User: The target is a bacterial dATP/dGTP diphosphohydrolase N-terminal domain-containing protein: MNIFYFYDCPVKSAEAQPDKMLVKMPLETAQMLCTAHRELDGDEYADKVGLYKRAYWNHPCTVWARASKGNYEWLYAHFLALGMEYAYRYKREHASITKLGKALEKKPDNIYDYNITLGDMPLTHPIISKWNRTPIAQCMPDQYKNEDPIKAYRDYCIHEKHYAKWEKGRDKPKWWVKVKEELDEAQAIDDYYMSIAEVL

The starting binder is a nanobody, numbered sequentially along its chain: QVQLQESGGGLVQAGGSLRLSCAASGSLYLGYFMGWYRQAPGKQRELVAHSTSSGSTRYADSVKGRFTISRDNAKNTVYLQMNSLKPEDTAVYYCNAFVLTRSWKFYDYWGQGTQVTVSS

The two are predicted to dock like this:
């Protein structure tokens, strides 16, 4: 369970997703948004409109999704972009979008809004971006965690998502590199010996 | 319903320039891809350029460096600046938009097409 924050832009982050990740990421993102509603407002509205059950409710990314109005809004934009990337690449609609796209546009009523003021006095704490967002949660192994969360998620993808491919109409992102560690060295040794074997 | 209105086609001398515009209107929620395809007589329709709502672009190899796509998300309008035009660029140019409608369905919409003719 992660929010793959490859860019500060939610749409660019979705465009950069490997093909196989688009199969599950719209569902997992919808689960985080649904859990935000259920945790903040209770189950009455969520059951009425058919939101998903709570999932991963204590996971740092799921907590981040409901930590502020801006976090929810960013994640909803990302959710829509993931669904559109899926529809583009797989030539079919993702069920999470068709079921919940409209219902999840409504933000939870009890979500914190750092832009709320008491009279003309703004509330301060924590550091607030101009889009009412807190820092993205880093949900990867500690070795990839970084003060720059974009670097953290890109490194996590580069080193751990070996299945990453862009073969369905989207080019790989410019920051993507295929890790060629010990396998490339082993292949080079094999290629050398095969070339010697062919000299007759 | 979503409607695409193209403008800016016409006749131009080789080496000249044209700017195409396409405005989307109607019940669209989000225009995800907007761009241009072209079809010359006897050929299949081919991608020229498209742009996402984030500003990411893609070009056909045959137009890279000569054509520039841009979009105005507030107006749901996409533009194609075509420079250094060649006779091979002669075709009907179609606006295309891949959109999420307000009924939460994904659709491809196509314009009526605008003729671009490049004389040698």
């Amino acid at each position: 369970m992660n929010i793959f924050y490859f860019y500060d832009c939610p749409v660019k982050s979705a465009e950069a997703q490997p093909d196989k990740m688009l199969v599950k990421m719209p569902l997992e993102t919808a689960q985080m948004l649904c859990t935000a509603h259920r945790e903040l407002d209770g189950d009455e509205y969520a059951d009425k409109v058919g939101l998903y059950k709570r999932a991963y409710w204590n996971h740092p990314c799921t907590v981040w999704a409901r930590a502020s109005k801006g976090n929810y809004e960013w994640l909803y934009a990302h959710f829509l972009a993931l669904g559109m990337e899926y529809a583009y690449r797989y030539k079919r609609e993702h069920a999470s979008i068709t079921k919940l796209g409209k219902a999840l546009e409504k933000k939870p009523d009890n979500i914190y809004d750092y832009n709320i003021t008491l009279g003309d006095m703004p509330l301060t704490h924590p550091i607030i971006s101009k889009w009412n967002r807190t820092p993205i949660a880093q949900c990867m192994p500690d070795q990839y965690k970084n003060e720059d969360p974009i670097k953290a998620y890109r490194d996590y993808c580069i080193h751990e998502k070996h299945y990453a491919k862009w073969e369905k109409g989207r080019d790989k992102p410019k920051w993507w590199v295929k890790v060629k560690e010990e396998l490339d060295e082993a292949q080079a040794i094999d290629d050398y010996y095969m070339s010697i074997a062919e000299v007759l | 319903q979503v409607q695409l209105q193209e403008s800016g086609g016409g006749l131009v001398q080789a080496g000249g320039s044209l700017r195409l515009s396409c405005a989307a209107s109607g019940s669209l929620y989000l225009g995800y891809f907007m761009g241009w395809y072209r079809q010359a007589p006897g050929k299949q329709r081919e991608l020229v350029a498209h742009s996402t709502s984030s500003g990411s672009t893609r070009y056909a190899d045959s137009v890279k460096g000569r054509f520039t796509i841009s979009r105005d998300n507030a107006k749901n309008t996409v533009y194609l600046q075509m420079n250094s035009l060649k006779p091979e660029d002669t075709a009907v140019y179609y606006c295309n938009a891949f959109v999420l409608t307000r009924s939460w369905k994904f659709y491809d919409y196509w314009g009526q097409g605008t003729q671009v003719t490049v004389s040698s």

All structures and outcomes here are computed predictions, plausible but unconfirmed by measurement.

In the binder's CDR3, W104 rests against the target's G101 and K102. Would you expect W104F to help this binder engage the target?

Advisor: Yes, it is predicted to help. F104 keeps the contacts with G101 and K102 and also reaches the target's L80. Glycine leaves a shallow patch on a helix surface, and a phenyl ring may settle there more neatly than the larger indole. This mutant becomes the parent, the design on which new swaps are made.

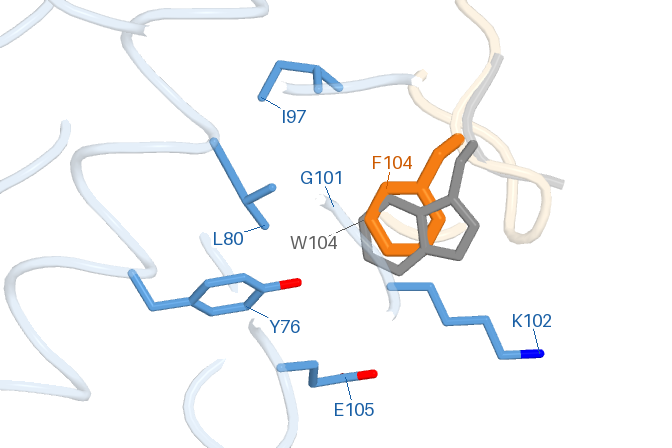
W104F, with the old side chain in gray, the new one in orange and target residues, including L80, G101 and K102, in blue. Only one of the repeated predictions is pictured each time, with dashes for its possible hydrogen bonds; only those that persist from model to model count as bonds in the text.

User: The binder's F104 now lies against the target's L80, G101 and K102. Tell me whether F104L leaves it binding better or worse than the parent.

Advisor: Far worse, by prediction. The mutant has no reliable placement on the target. Leucine is still hydrophobic, which suggests that this patch needs the reach or flat face of an aromatic ring. F104 stays.

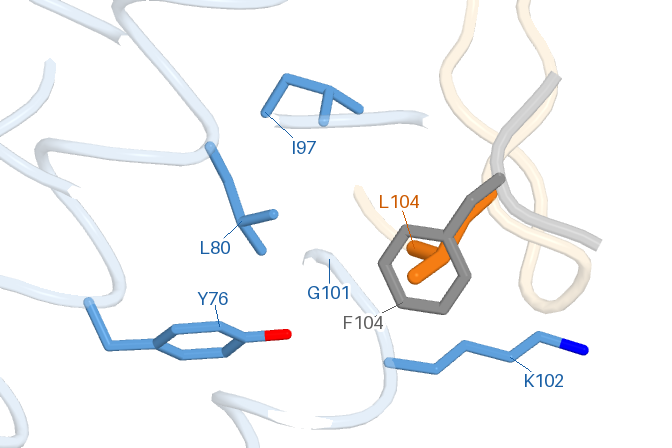
F104L beside target residues L80, G101 and K102.

User: In CDR2, S56 hydrogen-bonds to the target's E15. True or false: S56H makes the nanobody a weaker binder.

Advisor: True, it is expected to become much weaker. No convincing bound arrangement emerges. Histidine can also donate a hydrogen bond, but its ring is probably too bulky to do so from where the small hydroxyl sits.

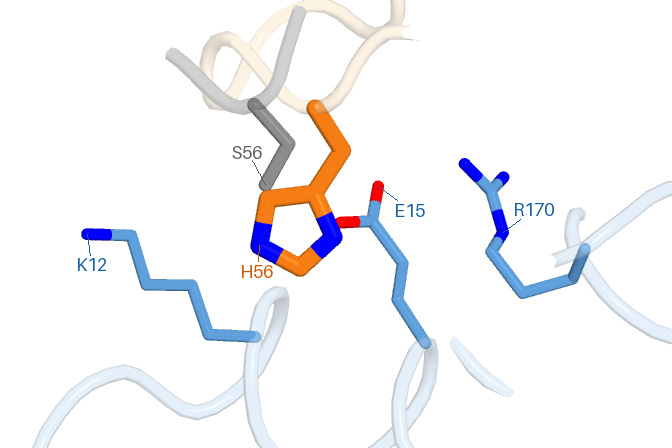
S56H with target residues K12, E15 and R170.

User: F98 in CDR3 touches the target's A87 and Y88. Should I expect F98D to boost binding?

Advisor: No, expect a steep decline. The modelled complex is too uncertain to show new contacts. Aspartate removes the ring and brings a charge to a largely nonpolar stretch of helix, where shedding its water would likely be costly.

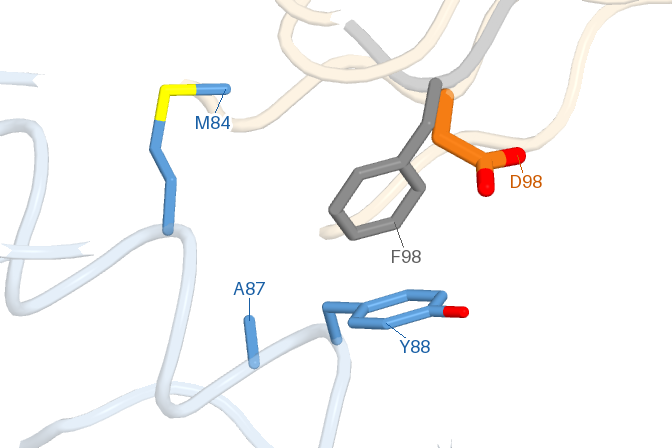
F98D laid onto the parent's pose, with target residues M84, A87 and Y88.

User: L100, also in CDR3, leans on the target's M84. Does L100W make the binder–target association less stable?

Advisor: Yes, the predicted association becomes far less stable, with no well-defined binding position. Tryptophan offers plenty of nonpolar surface, but it may simply not fit the space that leucine occupies.

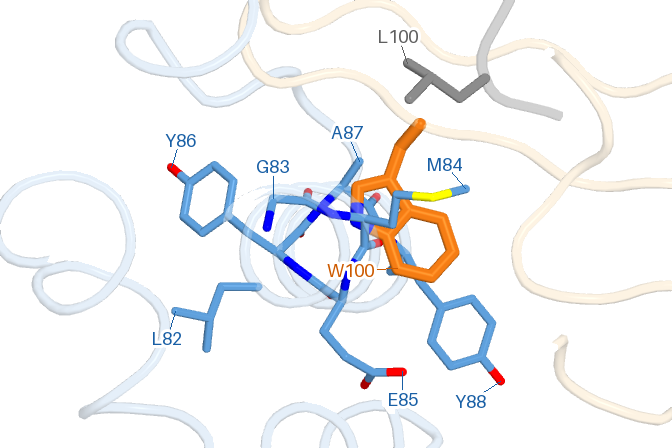
L100W laid onto the parent's pose, with the target's residues L82 through Y88.

User: Back to the binder's F104, which covers the target's L80, G101 and K102. Would you expect F104G to help engagement?

Advisor: No, it is predicted to hinder engagement severely. The binder cannot be placed with any certainty. Glycine strips away the side chain and may loosen CDR3 as well, which agrees with the apparent need for a ring here.

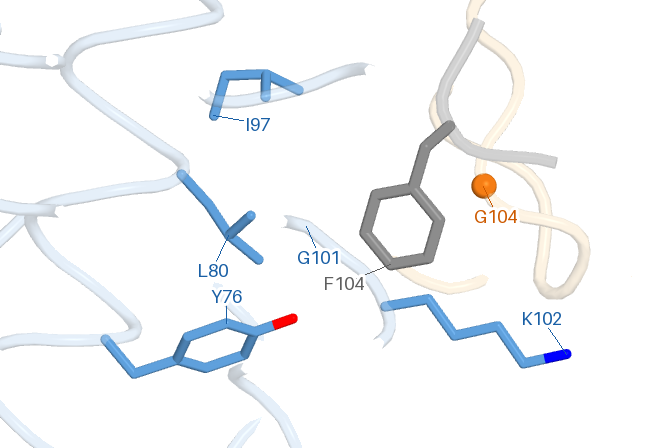
F104G laid onto the parent's pose, near target residues L80, G101 and K102.

User: In CDR1, Y29 contacts the target's L80 and E105 and hydrogen-bonds to that glutamate. Tell me whether Y29S leaves binding better or worse than the parent's.

Advisor: Far better, in the predictions. S29 has no lasting contact with the target, but the interface changes elsewhere. The binder's F33 gains contact with the target's M84, and its H50 meets the target's Y88 and hydrogen-bonds to R170. Meanwhile, the binder's Y32 loses its contacts with the target's M84 and E85, including the hydrogen bond to E85.

Perhaps the bulky tyrosine keeps the rest of the binder from seating well, so a residue can make reasonable contacts and still be worth replacing. The parent is now Y29S+W104F.

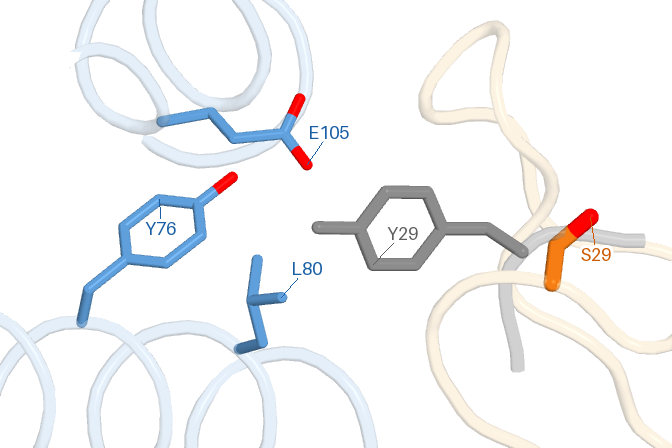
Y29S with target residues Y76, L80 and E105.

User: Its CDR1 neighbor L30 touches the target's L80. True or false: L30Q makes the nanobody a weaker binder.

Advisor: False; its predicted binding barely shifts. Q30 only grazes the target's L80 and E105. Giving up the leucine contact at so little cost suggests a position at the rim of the interface. With no clear gain, the parent keeps L30.

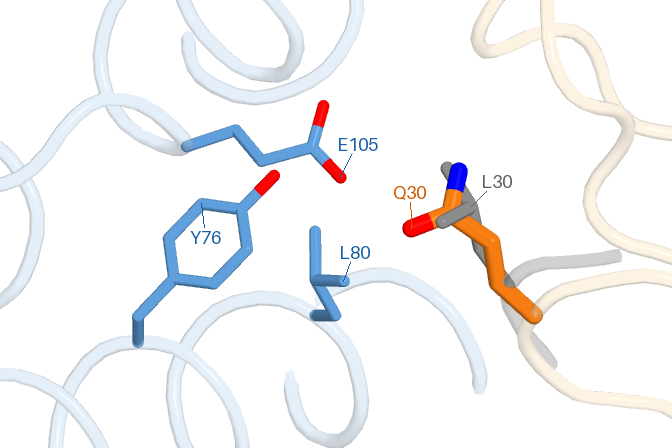
L30Q near target residues Y76, L80 and E105.

User: F33 in CDR1 sits against the target's M84 and Y88. Should I expect F33H to boost binding?

Advisor: No, expect a large decline. H33 still meets Y88 but loses M84. The binder shifts, and the salt bridge from its R102 to the target's E105 disappears. The smaller, more polar ring probably makes a poor partner for methionine.

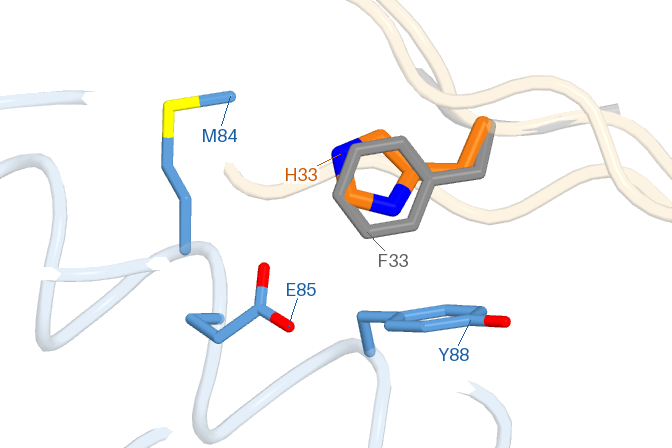
F33H with the parent laid onto the new pose, showing target residues M84, E85 and Y88.

User: The parent's S56 still hydrogen-bonds to the target's E15. Does S56D make the association less stable?

Advisor: Yes, the computed association becomes much less stable. D56 puts a negative charge close to E15, so repulsion likely replaces the hydrogen bond. Together with S56H, this points to a need for a small, neutral donor.

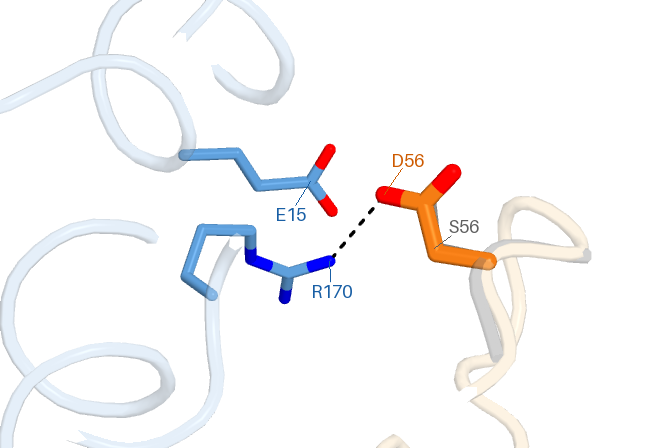
S56D with the parent laid onto the new pose, showing target residues E15 and R170.

User: Given that the binder's F33 spans the target's M84 and Y88, would you expect F33G to help engagement?

Advisor: No, it is expected to hinder engagement greatly. No trustworthy bound structure results. Removing the ring presumably leaves a gap over both target residues, and glycine may also make CDR1 floppier.

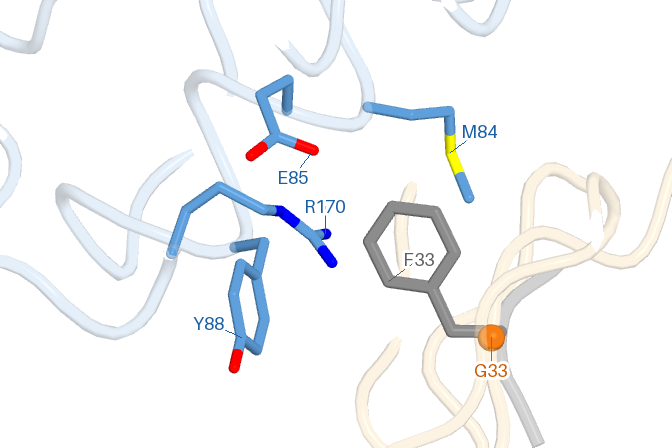
F33G with target residues M84, E85, Y88 and R170.

User: At that same contact with M84 and Y88, tell me whether F33W leaves binding better or worse than the parent's.

Advisor: Neither; predicted binding looks about equal. W33 keeps both contacts and adds the target's E85. However, the binder's R58 no longer rests on the target's D171, and its L100 comes away from M84. The gain and losses may cancel, and the parent retains F33.

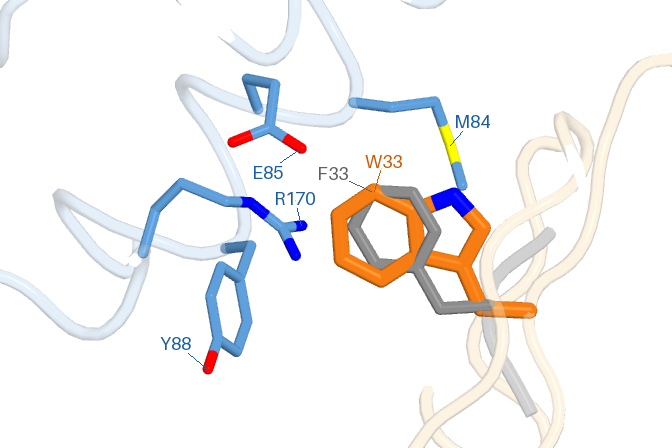
F33W beside target residues M84, E85, Y88 and R170.

User: In this parent, L100 touches the target's L80 and M84. True or false: L100I makes the nanobody a weaker binder.

Advisor: True, it is predicted to become far weaker. The mutant has no dependable placement, so no contacts explain why such a modest swap costs so much. Isoleucine branches closer to the backbone, and with L100W also faring poorly, shape seems to matter here beyond hydrophobicity.

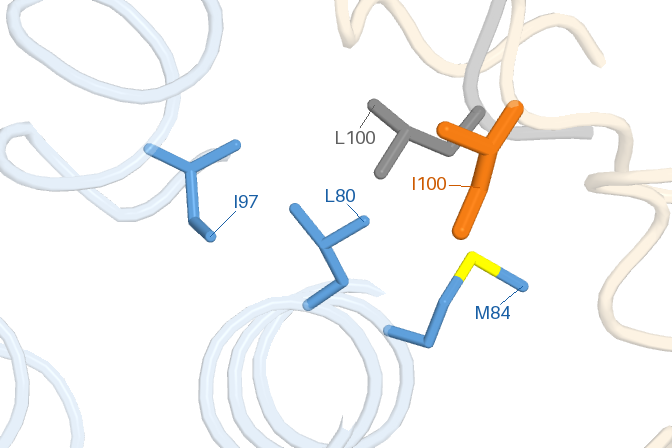
L100I laid onto the parent's pose, with target residues L80, M84 and I97.

User: The binder's F98 now lies against the target's M84, A87 and Y88. Should I expect F98A to boost binding?

Advisor: No, expect a sharp decline. Where the mutant would sit is unresolved. Unlike aspartate, alanine adds no charge, so losing the large ring appears to be damaging enough by itself.

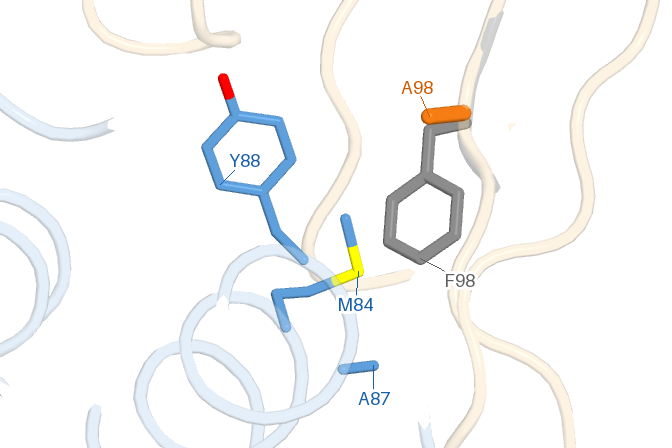
F98A laid onto the parent's pose, with target residues M84, A87 and Y88.

User: Returning to the binder's F33, on the target's M84 and Y88, does F33R make the association less stable?

Advisor: Yes, the modelled association becomes far less stable. R33 touches Y88 but misses M84. The binder's F98 also loses the target's Y88, and its R58 no longer lies against D171. Among the residues tried at 33, only phenylalanine and tryptophan are seen to reach M84, suggesting that a large hydrophobic ring is needed.

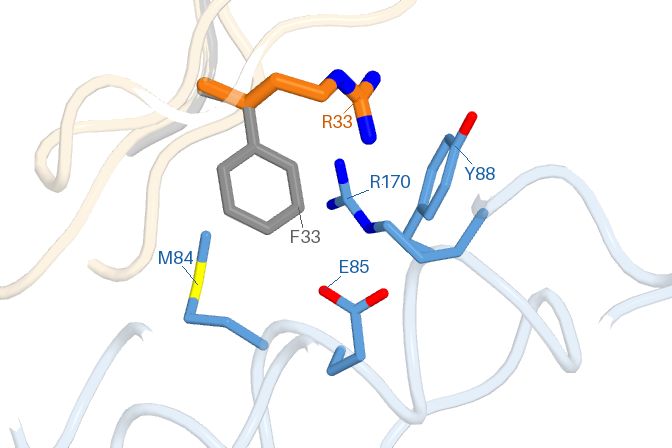
F33R with target residues M84, E85, Y88 and R170.

User: K105 in CDR3 only brushes the target's E93. Would you expect K105R to help engagement?

Advisor: Yes, the prediction is that it helps. R105 lies against E93, in a target loop, and forms a salt bridge with it. The charge is unchanged, so the benefit probably comes from arginine's longer reach and its flat guanidinium group, which pairs well with a carboxylate. The swap joins the parent.

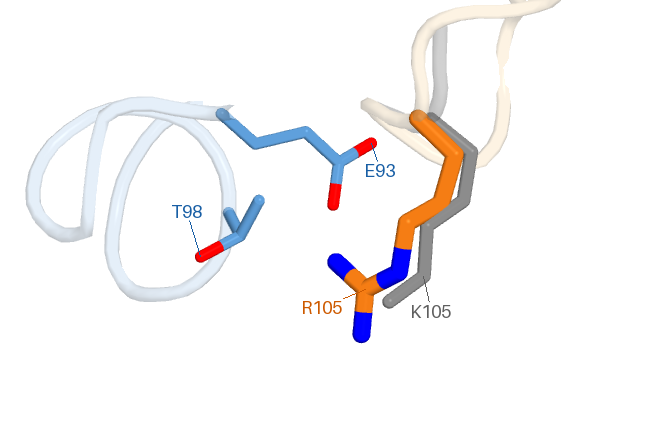
K105R with target residues E93 and T98.

User: With R105 in place, the binder's F104 still contacts the target's L80, G101 and K102. Tell me whether F104G leaves binding better or worse than this parent's.

Advisor: Far worse, as modelled. The binder adopts a different pose, in which G104 merely skims the target's C9, P10, V11 and A77. The arginine apparently cannot make up for the missing ring, so F104 stays.

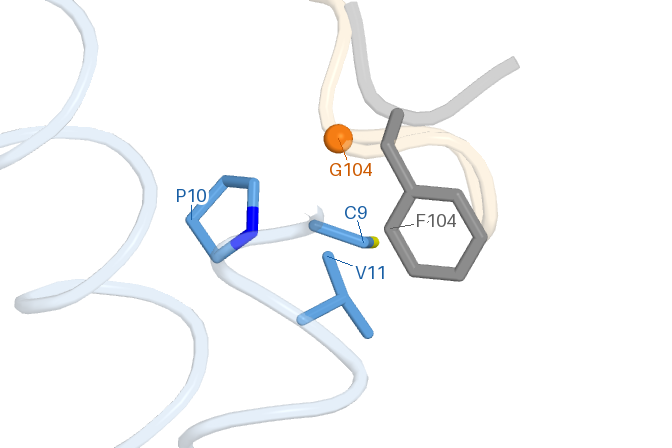
F104G with the parent laid onto the new pose, showing target residues C9, P10 and V11.

User: Which design comes out best overall?

Advisor: Y29S+W104F+K105R, which is predicted to bind far better than the starting nanobody and has a confidently modelled interface. Its sequence is: QVQLQESGGGLVQAGGSLRLSCAASGSLSLGYFMGWYRQAPGKQRELVAHSTSSGSTRYADSVKGRFTISRDNAKNTVYLQMNSLKPEDTAVYYCNAFVLTRSFRFYDYWGQGTQVTVSS

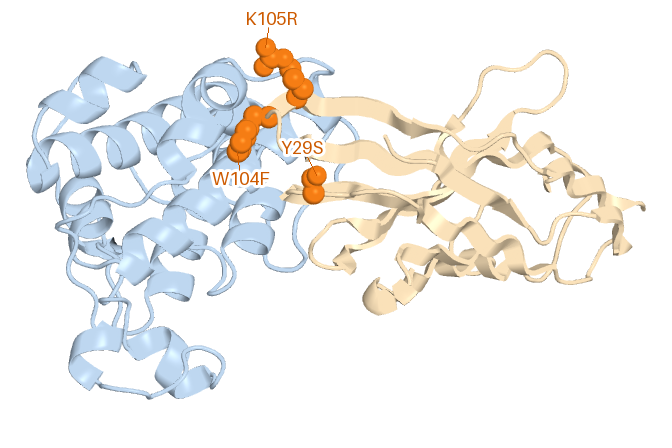
The whole final complex, with the target in pale blue, the binder in pale orange and the side chains that differ from the start as orange spheres.

User: What does this target want from a binder?

Advisor: The predictions favor closely fitted hydrophobic side chains along the target helix bearing L80, M84, A87 and Y88. On the binder, that means phenylalanine or tryptophan at 33, phenylalanine at 98 and leucine at 100. At 104, which also covers the target's G101 and K102, phenylalanine is preferred to tryptophan. The binder's F106 adds to this core and makes a backbone hydrogen bond to the target's E93, though no swap tests it.

Around the core, they favor polar partners for the target's acidic residues. The binder's T52, S54 and S56 hydrogen-bond to E15, while its R58, R102 and R105 form salt bridges with D171, E105 and E93, respectively. Its H50 also touches the target's Y88 and hydrogen-bonds to R170. Of these binder positions, only 56 and 105 are probed, favoring serine and arginine. In CDR1, serine is much preferred to tyrosine at 29, and 30 tolerates glutamine.

The predictions argue against losing the hydrophobic rings at 33, 98 or 104, enlarging or rebranching L100, and placing bulk or negative charge at 56, beside the target's E15.